# Refining a nanobody against DinB

The target is DNA damage-inducible protein DinB, from Deinococci: MQIDLNDFYRRVKDTRAIVLNWLDTLPEGVFTREHPDFAFGSLCGIYSHIAKCYLVWVGNVGLGLPRPNLQVTSVAELREVFAQVDQVVQQALERFEGQDGPIHWTDASGEPCTFSRHWLILHPITHEFHHKGQALALARILGHPHPGNPDTDLVAP

The starting nanobody, numbered sequentially like the target: QVQLVETGGGLVQAGGSLRLSCVASGGTFYIWRMGWFRQAPGKERDFVAGIQWGGGIAYYQDSVKGRFTISRDNAKNTVYLQMNSLKPEDTAVYYCKASVFESRRGYDWDDVWGRGTLVTVSS

In silico complex, binder last:
């Protein structure tokens, strides 16, 4: 059995939509409220970090696109950033189709490294689900538990 | 703040050996690669050897290949550079670099540099 990465990413997007729609329901100020015990500070910080992971690994390393410079202060701006993420992921899935072998990448300091094309796609996806769990925990601590299934599972059918 | 500390530099005669160590500490971070660079007097800082954490893939500049070996200790956030068959042209300040995730930076990873350790190879 082979995993269809286009179908998988569609399910990732649909799962994210559930979370983004819920974030829109939060009272003013909650999206940006900082908590000192969370690494990225706020729901906004966590989701900005999620989006940056896609843009750095898929976009910059995978496709050679410029590194992101994101400033996100609202759920509306976050949606715009994820629209950009979706375009970058779609471009990578198209370019990597039928392509085997690693990407050889050298940073500005001259240090070489390699990445598999599959890892560049899968890492940001698994990273998103890792941090989604942290965001739901933070929201609960701030007094706003997710109203439905706290697992926010990958969408089925 | 993540800090890197190099040790093991010193004066050694040509043909000798030295082992450099670099330890990353300070706060909460995850390293995905570490490497060594060197800067000889009057020259730019050049890559020497590096190692990726996830696969243990090591890289060497051609001039040190077969003489230098990079290794790591994941539990200690430490990288080692074993330098054998040293030559006067290996004389330089050796710098450690680590590529790390730090949770508060807003980017996926950053590079952190050590202060360097001097290696002098006499003829």
């Amino acid at each position: 059995m082979q995993i269809d990465l286009n179908d998988f990413y569609r399910r990732v997007k649909d799962t994210r939509a559930i979370v983004l729609n819920w974030l829109d329901t939060l009272p003013e100020g909650v999206f940006t409220r900082e908590h000192p015990d969370f690494a990225f500070g706020s729901l906004c910080g966590i989701y900005s970090h999620i989006a940056k992971c896609y843009l750095v690994w898929v976009g910059n390393v995978g496709l050679g696109l410029p590194r992101p410079n994101l400033q996100v202060t609202s759920v509306a701006e976050l949606r715009e950033v994820f629209a950009q993420v979706d375009q970058v992921v779609q471009q990578a899935l198209e370019r990597f189709e039928g392509q085997d072998g690693p990407i050889h990448w050298t940073d500005a300091s001259g240090e070489p490294c390699t990445f598999s094309r599959h890892w560049l796609i899968l890492h940001p996806i698994t990273h998103e689900f890792h941090h989604k769990g942290q965001a739901l925990a933070l929201a609960r601590i701030l007094g706003h538990p997710h109203p439905g299934n706290p697992d926010t599972d990958l969408v089925a059918p | 703040q993540v800090q890197l500390v190099e040790t093991g530099g010193g004066l050694v005669q040509a043909g000798g050996s030295l082992r450099l160590s670099c330890v990353a500490s300070g706060g909460t971070f995850y390293i995905w690669r570490m490497g060594w660079f060197r800067q000889a007097p009057g020259k730019e800082r050049d890559f020497v050897a590096g190692i990726q954490w996830g696969g243990g893939i090591a890289y060497y500049q051609d001039s040190v290949k077969g003489r230098f070996t990079i290794s790591r200790d994941n539990a200690k956030n430490t990288v080692y550079l074993q330098m054998n068959s040293l030559k006067p042209e290996d004389t330089a300040v050796y710098y450690c670099k680590a590529s790390v995730f730090e949770s508060r930076r807003g980017y996926d990873w950053d590079d952190v540099w050590g202060r360097g350790t001097l290696v002098t190879v006499s003829s």

All structures and outcomes here come from computation rather than measurement.

## CDR1 and the neighboring loops

Problem: How does a candidate fare with serine in place of Trp32 and tyrosine in place of Arg33 in CDR1, plus tryptophan in place of Phe101 in CDR3?

Solution: It ranks far worse than the start, our first reference, and has no reliable pose. Trp32 lay against target Cys113 and Phe115, Arg33 formed salt bridges with target Asp107 and Glu111, and Phe101 met target Trp57. The blame cannot be divided.

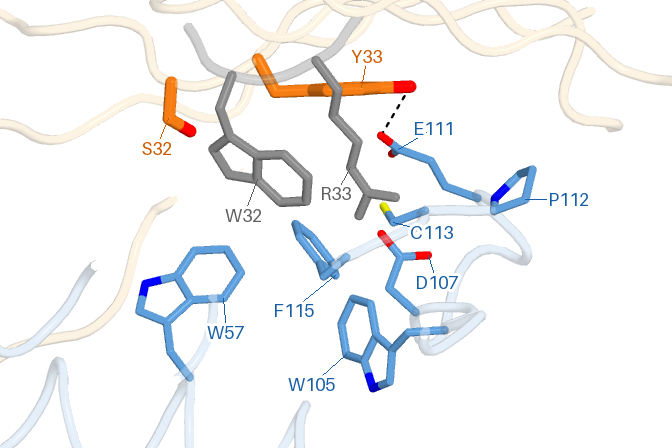
Tyrosine in place of Arg33 and serine in place of Trp32 (old gray, new orange), with target Asp107, Glu111 and Phe115 (blue). Throughout, dashed lines are the polar contacts of just the one model drawn; a bond that most other predictions lack is treated as absent in the text.

Problem: What about lysine in place of Arg33, arginine in place of Gly35 and, in CDR3, threonine in place of Ser103?

Solution: These substitutions are predicted to be very harmful, leaving the pose uncertain. Gly35 only grazed target Glu111, and Ser103 target Ala39 and Phe40. Arginine may not fit glycine's space.

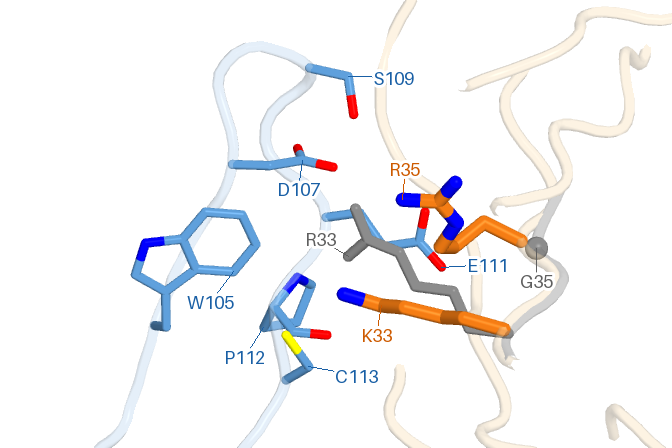
Lysine at 33 and arginine at 35, overlaid on the earlier pose with target Asp107 and Glu111.

Problem: CDR3 receives serine in place of Arg104, phenylalanine in place of Gly106 and glycine in place of Tyr107. What follows?

Solution: The candidate ranks about level, and the reference stays. Ser104 has no lasting contact, but Phe106 rests on target Phe40, Gly45 and His49, and backbone hydrogen bonds reach target His49 and Lys52. Added contacts need not improve a design.

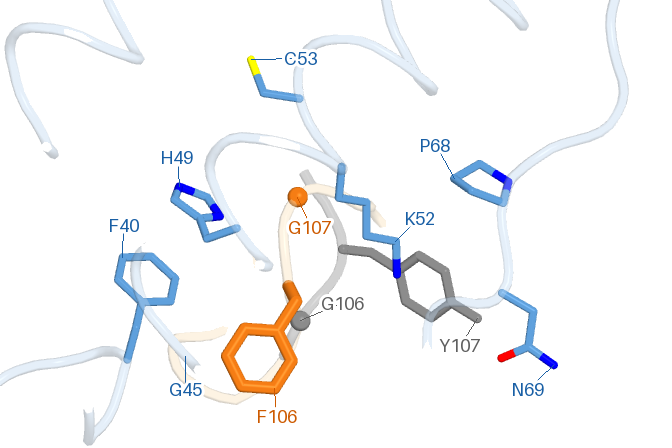
Phenylalanine at 106 and glycine at 107, with target Phe40, His49 and Lys52.

Problem: What comes of isoleucine in place of Arg33, leucine in place of Ser103 and lysine in place of Asp108?

Solution: The candidate ranks far worse and cannot be placed confidently. Isoleucine cannot keep Arg33's salt bridges, and lysine reverses the charge beside target Val56, but neither effect is isolated.

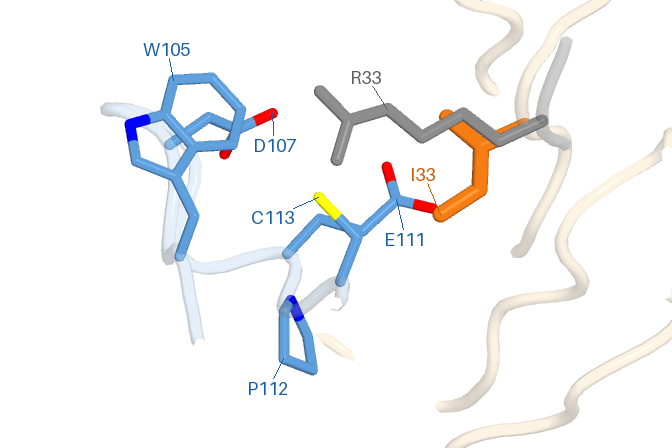
Isoleucine at 33, overlaid on the earlier pose with target Asp107 and Glu111.

Problem: And leucine in place of Arg33, alone?

Solution: This ranks better and becomes the reference. Leucine trades the salt bridges for packing against target strand residues Glu111 and Cys113, suggesting that nonpolar fit can outweigh charge here. Elsewhere, Gln52, Tyr107 and Trp109 gain packing on target Thr114, His49 and Val56, respectively, while Phe101 leaves target Trp57.

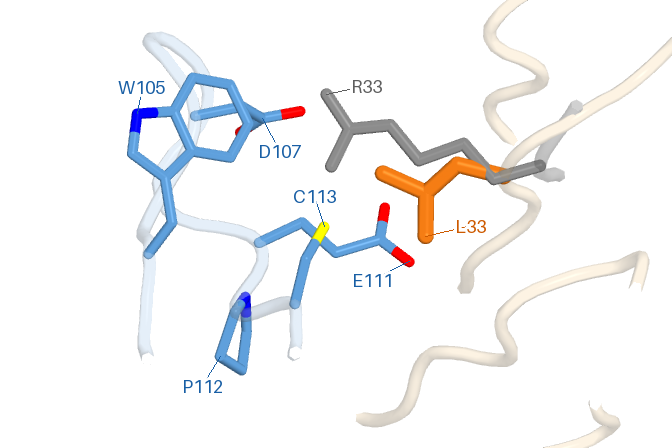
Leucine at 33, with target Glu111 and Cys113.

## The target's helices and strands

Problem: What does tyrosine in place of Trp109 do in CDR3?

Solution: It is predicted to be harmful. Tryptophan spanned target Val56, Trp57, Arg67 and Trp105, whereas tyrosine keeps only Trp105, probably because its ring is smaller. Phe101 regains target Trp57, apparently without making up the loss.

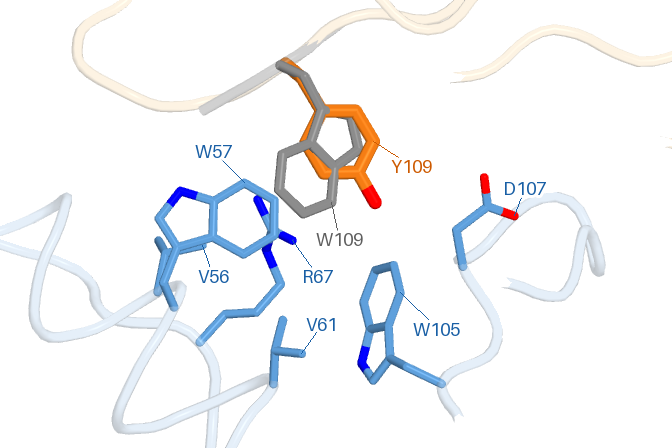
Tyrosine at 109, with target Val56, Trp57, Arg67 and Trp105.

Problem: How do glutamine in place of Leu33, arginine in place of Gly50 and methionine in place of Arg105, one per CDR, fare?

Solution: Together they rank far worse, without a dependable pose. Glutamine makes leucine's packing site polar, and arginine may crowd the spot where Gly50 skimmed target Glu111. Arg105 had no regular partner.

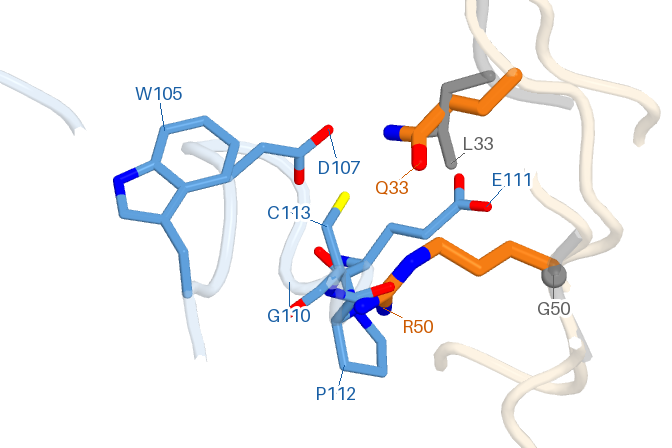
Glutamine at 33 and arginine at 50, overlaid on the earlier pose with target Glu111 and Cys113.

Problem: What happens with alanine in place of Asp108 in CDR3?

Solution: The substitution is predicted to be very harmful, and no convincing pose emerges. In the reference, Asp108 forms a salt bridge with target loop residue Arg67, which may anchor this version of CDR3.

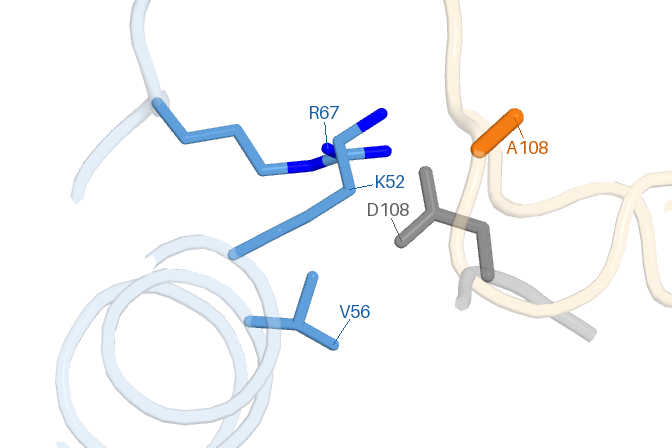
Alanine at 108, with target Lys52, Val56 and Arg67.

Problem: Where does a candidate rank with glycine in place of Trp32, leucine in place of Ile51 in CDR2 and lysine in place of Ser99 in CDR3?

Solution: It ranks far worse. Lys99 gains a salt bridge to target Asp107, and Leu51 makes no stable contact. Glycine gives up Trp32's packing on target Trp57, Cys113 and Phe115, plausibly the main cost, though Gln52 and Trp109 also lose contacts.

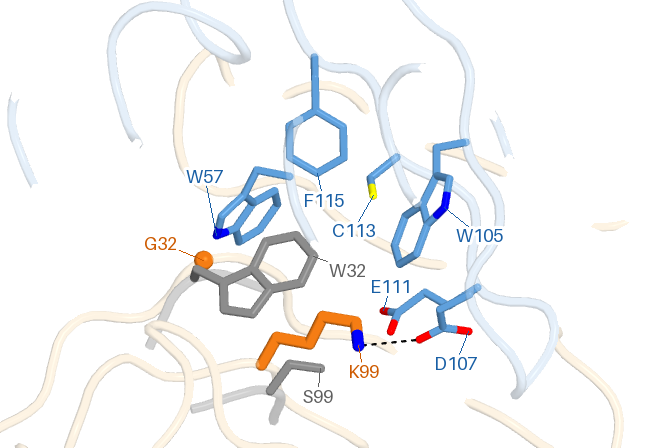
Glycine at 32 and lysine at 99, with target Trp57, Asp107 and Phe115.

Problem: What of leucine in place of Gln52 in CDR2, with phenylalanine in place of Lys97 and valine in place of Arg105 in CDR3?

Solution: Great harm is predicted, with the pose unresolved. Gln52 hydrogen-bonded to the backbone of target Thr114, while Lys97 paired with target Asp107 and Glu111 and hydrogen-bonded to target Ser109. Nonpolar side chains cannot supply those bonds.

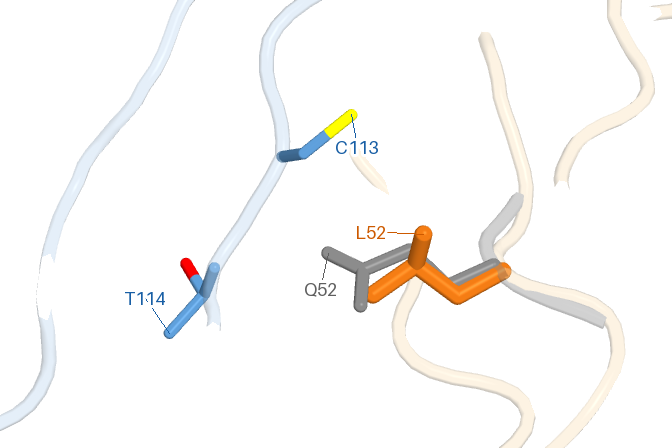
Leucine at 52, overlaid on the earlier pose with target Cys113 and Thr114.

## Around the middle of CDR3

Problem: What results from glycine in place of Arg104, aspartate in place of Tyr107 and alanine in place of Asp108?

Solution: The trio is predicted to be helpful and is carried forward. Tyr107's broad contacts, including target His49, Val56 and Trp57, give way to a salt bridge from binder Asp107 to target Lys52. Ala108 settles against target Val56 and Trp57, Phe101 returns to that tryptophan, and Gly104 stays peripheral. Alanine alone was harmful, so the new aspartate may replace the lost negative charge.

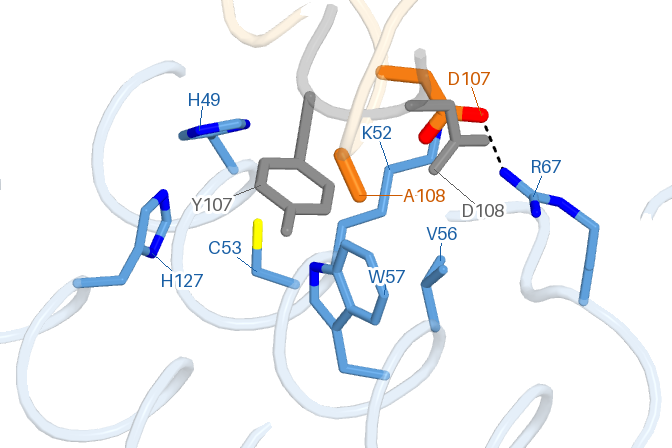
Aspartate at 107 and alanine at 108, with target Lys52, Val56 and Trp57.

Problem: How about lysine in place of Gly35 in CDR1, phenylalanine in place of Gly106 and isoleucine in place of Ala108?

Solution: This candidate ranks far worse and lacks a trustworthy pose. Three small residues grow, so crowding is plausible, perhaps near target Glu111 for Lys35 or target Val56 and Trp57 for Ile108. Phe106 was tolerated earlier among different neighbors.

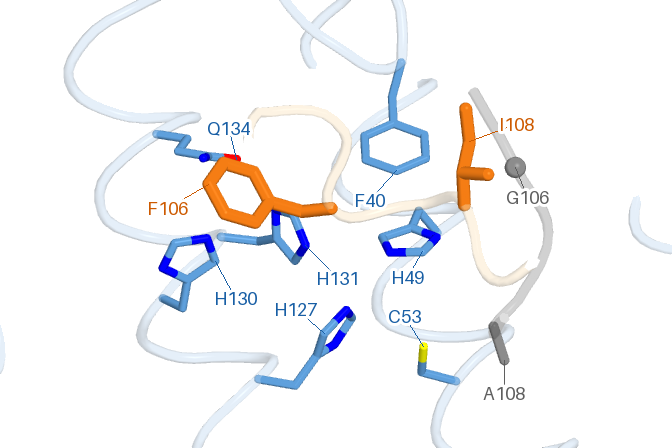
Phenylalanine at 106 and isoleucine at 108, overlaid on the earlier pose with target Phe40, His49 and His127.

Problem: What is the effect of valine in place of Arg105, alone?

Solution: It ranks worse. Arginine merely brushed target Phe40 and valine has no consistent partner, so the contacts do not explain the drop.

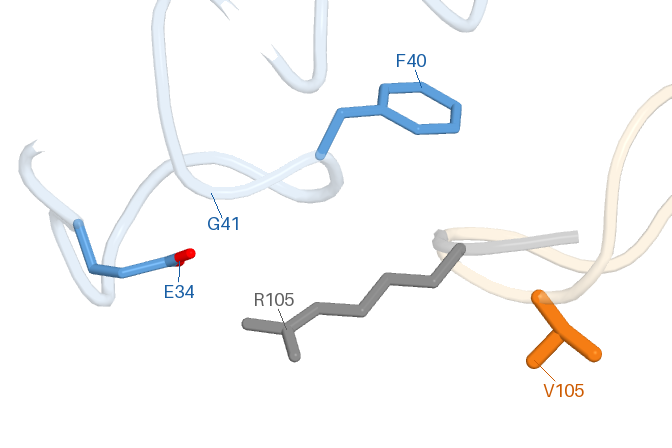
Valine at 105, with target Glu34, Phe40 and Gly41.

Problem: What follows from threonine in place of Ala58 in CDR2, serine in place of Arg105 and tyrosine in place of Trp109?

Solution: The candidate ranks better and takes over as the reference. Tyr109 now preserves tryptophan's packing on target Val56, Trp57 and Trp105, perhaps because the surrounding loop has changed. Thr58 and Ser105 hold no steady contacts, but Phe101 reaches target Trp119 and Gly106 gains a backbone hydrogen bond to target His49. No single substitution can claim the credit.

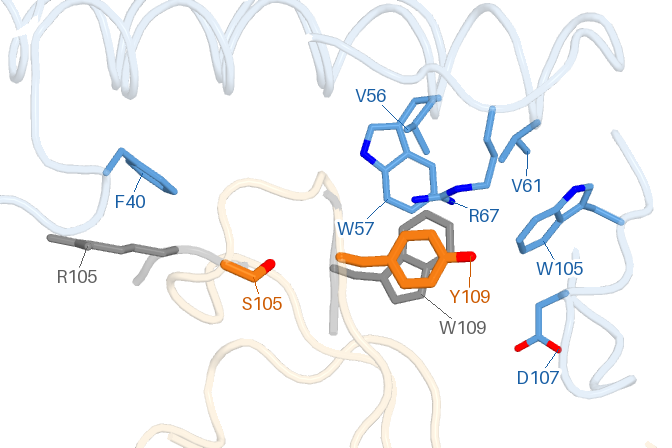
Tyrosine at 109 and serine at 105, with target Phe40, Val56, Trp57 and Trp105.

Problem: How do threonine in place of Ile51, leucine in place of Gly104 and glutamate in place of binder Asp107 compare?

Solution: They are predicted to be harmful. The aspartate pairs with target Arg67 in this reference, and the longer glutamate loses that bridge, suggesting that geometry matters alongside charge. Thr51 and Leu104 hardly reach the target, while Gln52 and Ala108 lose packing on target Thr114 and Trp57, respectively.

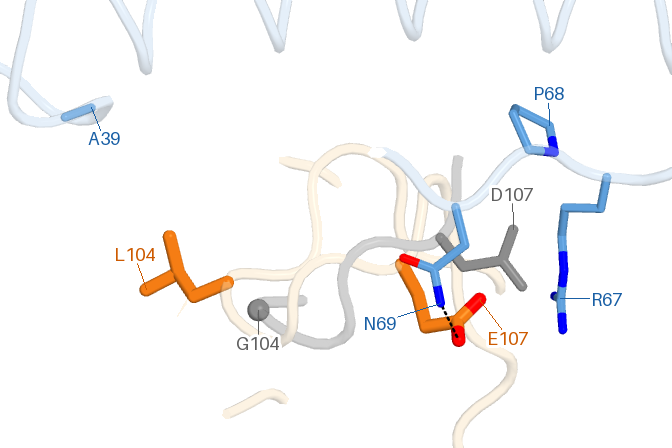
Glutamate at 107 and leucine at 104, with target Ala39 and Arg67 and the old binder overlaid on the new pose.

## The whole interface

The best design carries Leu33, Thr58, Gly104, Ser105, Asp107, Ala108 and Tyr109. It ranks far better than the start, with moderate confidence in its predicted interface.

Its sequence: QVQLVETGGGLVQAGGSLRLSCVASGGTFYIWLMGWFRQAPGKERDFVAGIQWGGGITYYQDSVKGRFTISRDNAKNTVYLQMNSLKPEDTAVYYCKASVFESGSGDAYDDVWGRGTLVTVSS

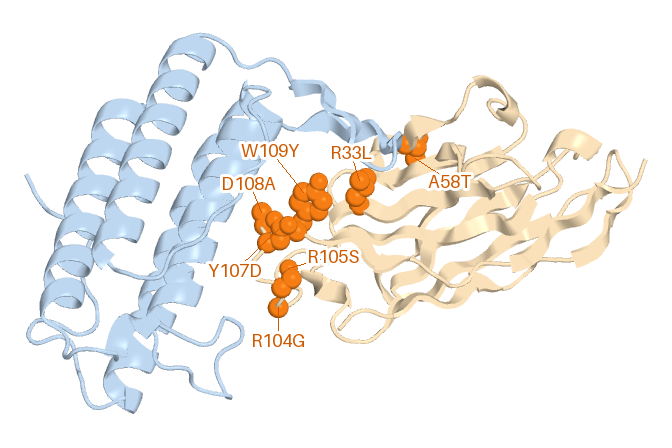
The final complex, with the target pale blue, the binder pale orange and the substituted side chains as orange spheres.

Along the target's strands, the predictions favor aromatic packing from binder Trp32, Phe47 and Tyr59, leucine at 33, a hydrogen-bonding Gln52, and a positive Lys97 facing target Asp107 and Glu111. Toward the helices, they favor a CDR3 combination: aromatics at 101 and 109 and a small Ala108 around target Trp57, with aspartate at 107 reaching target Lys52 or Arg67.

They disfavor valine at binder position 105 and removing Asp108 on its own. Less certainly, because the substitutions came in groups, they disfavor long, positive side chains at binder Gly35 or Gly50, shrinking Trp32, and making Gln52 and Lys97 nonpolar.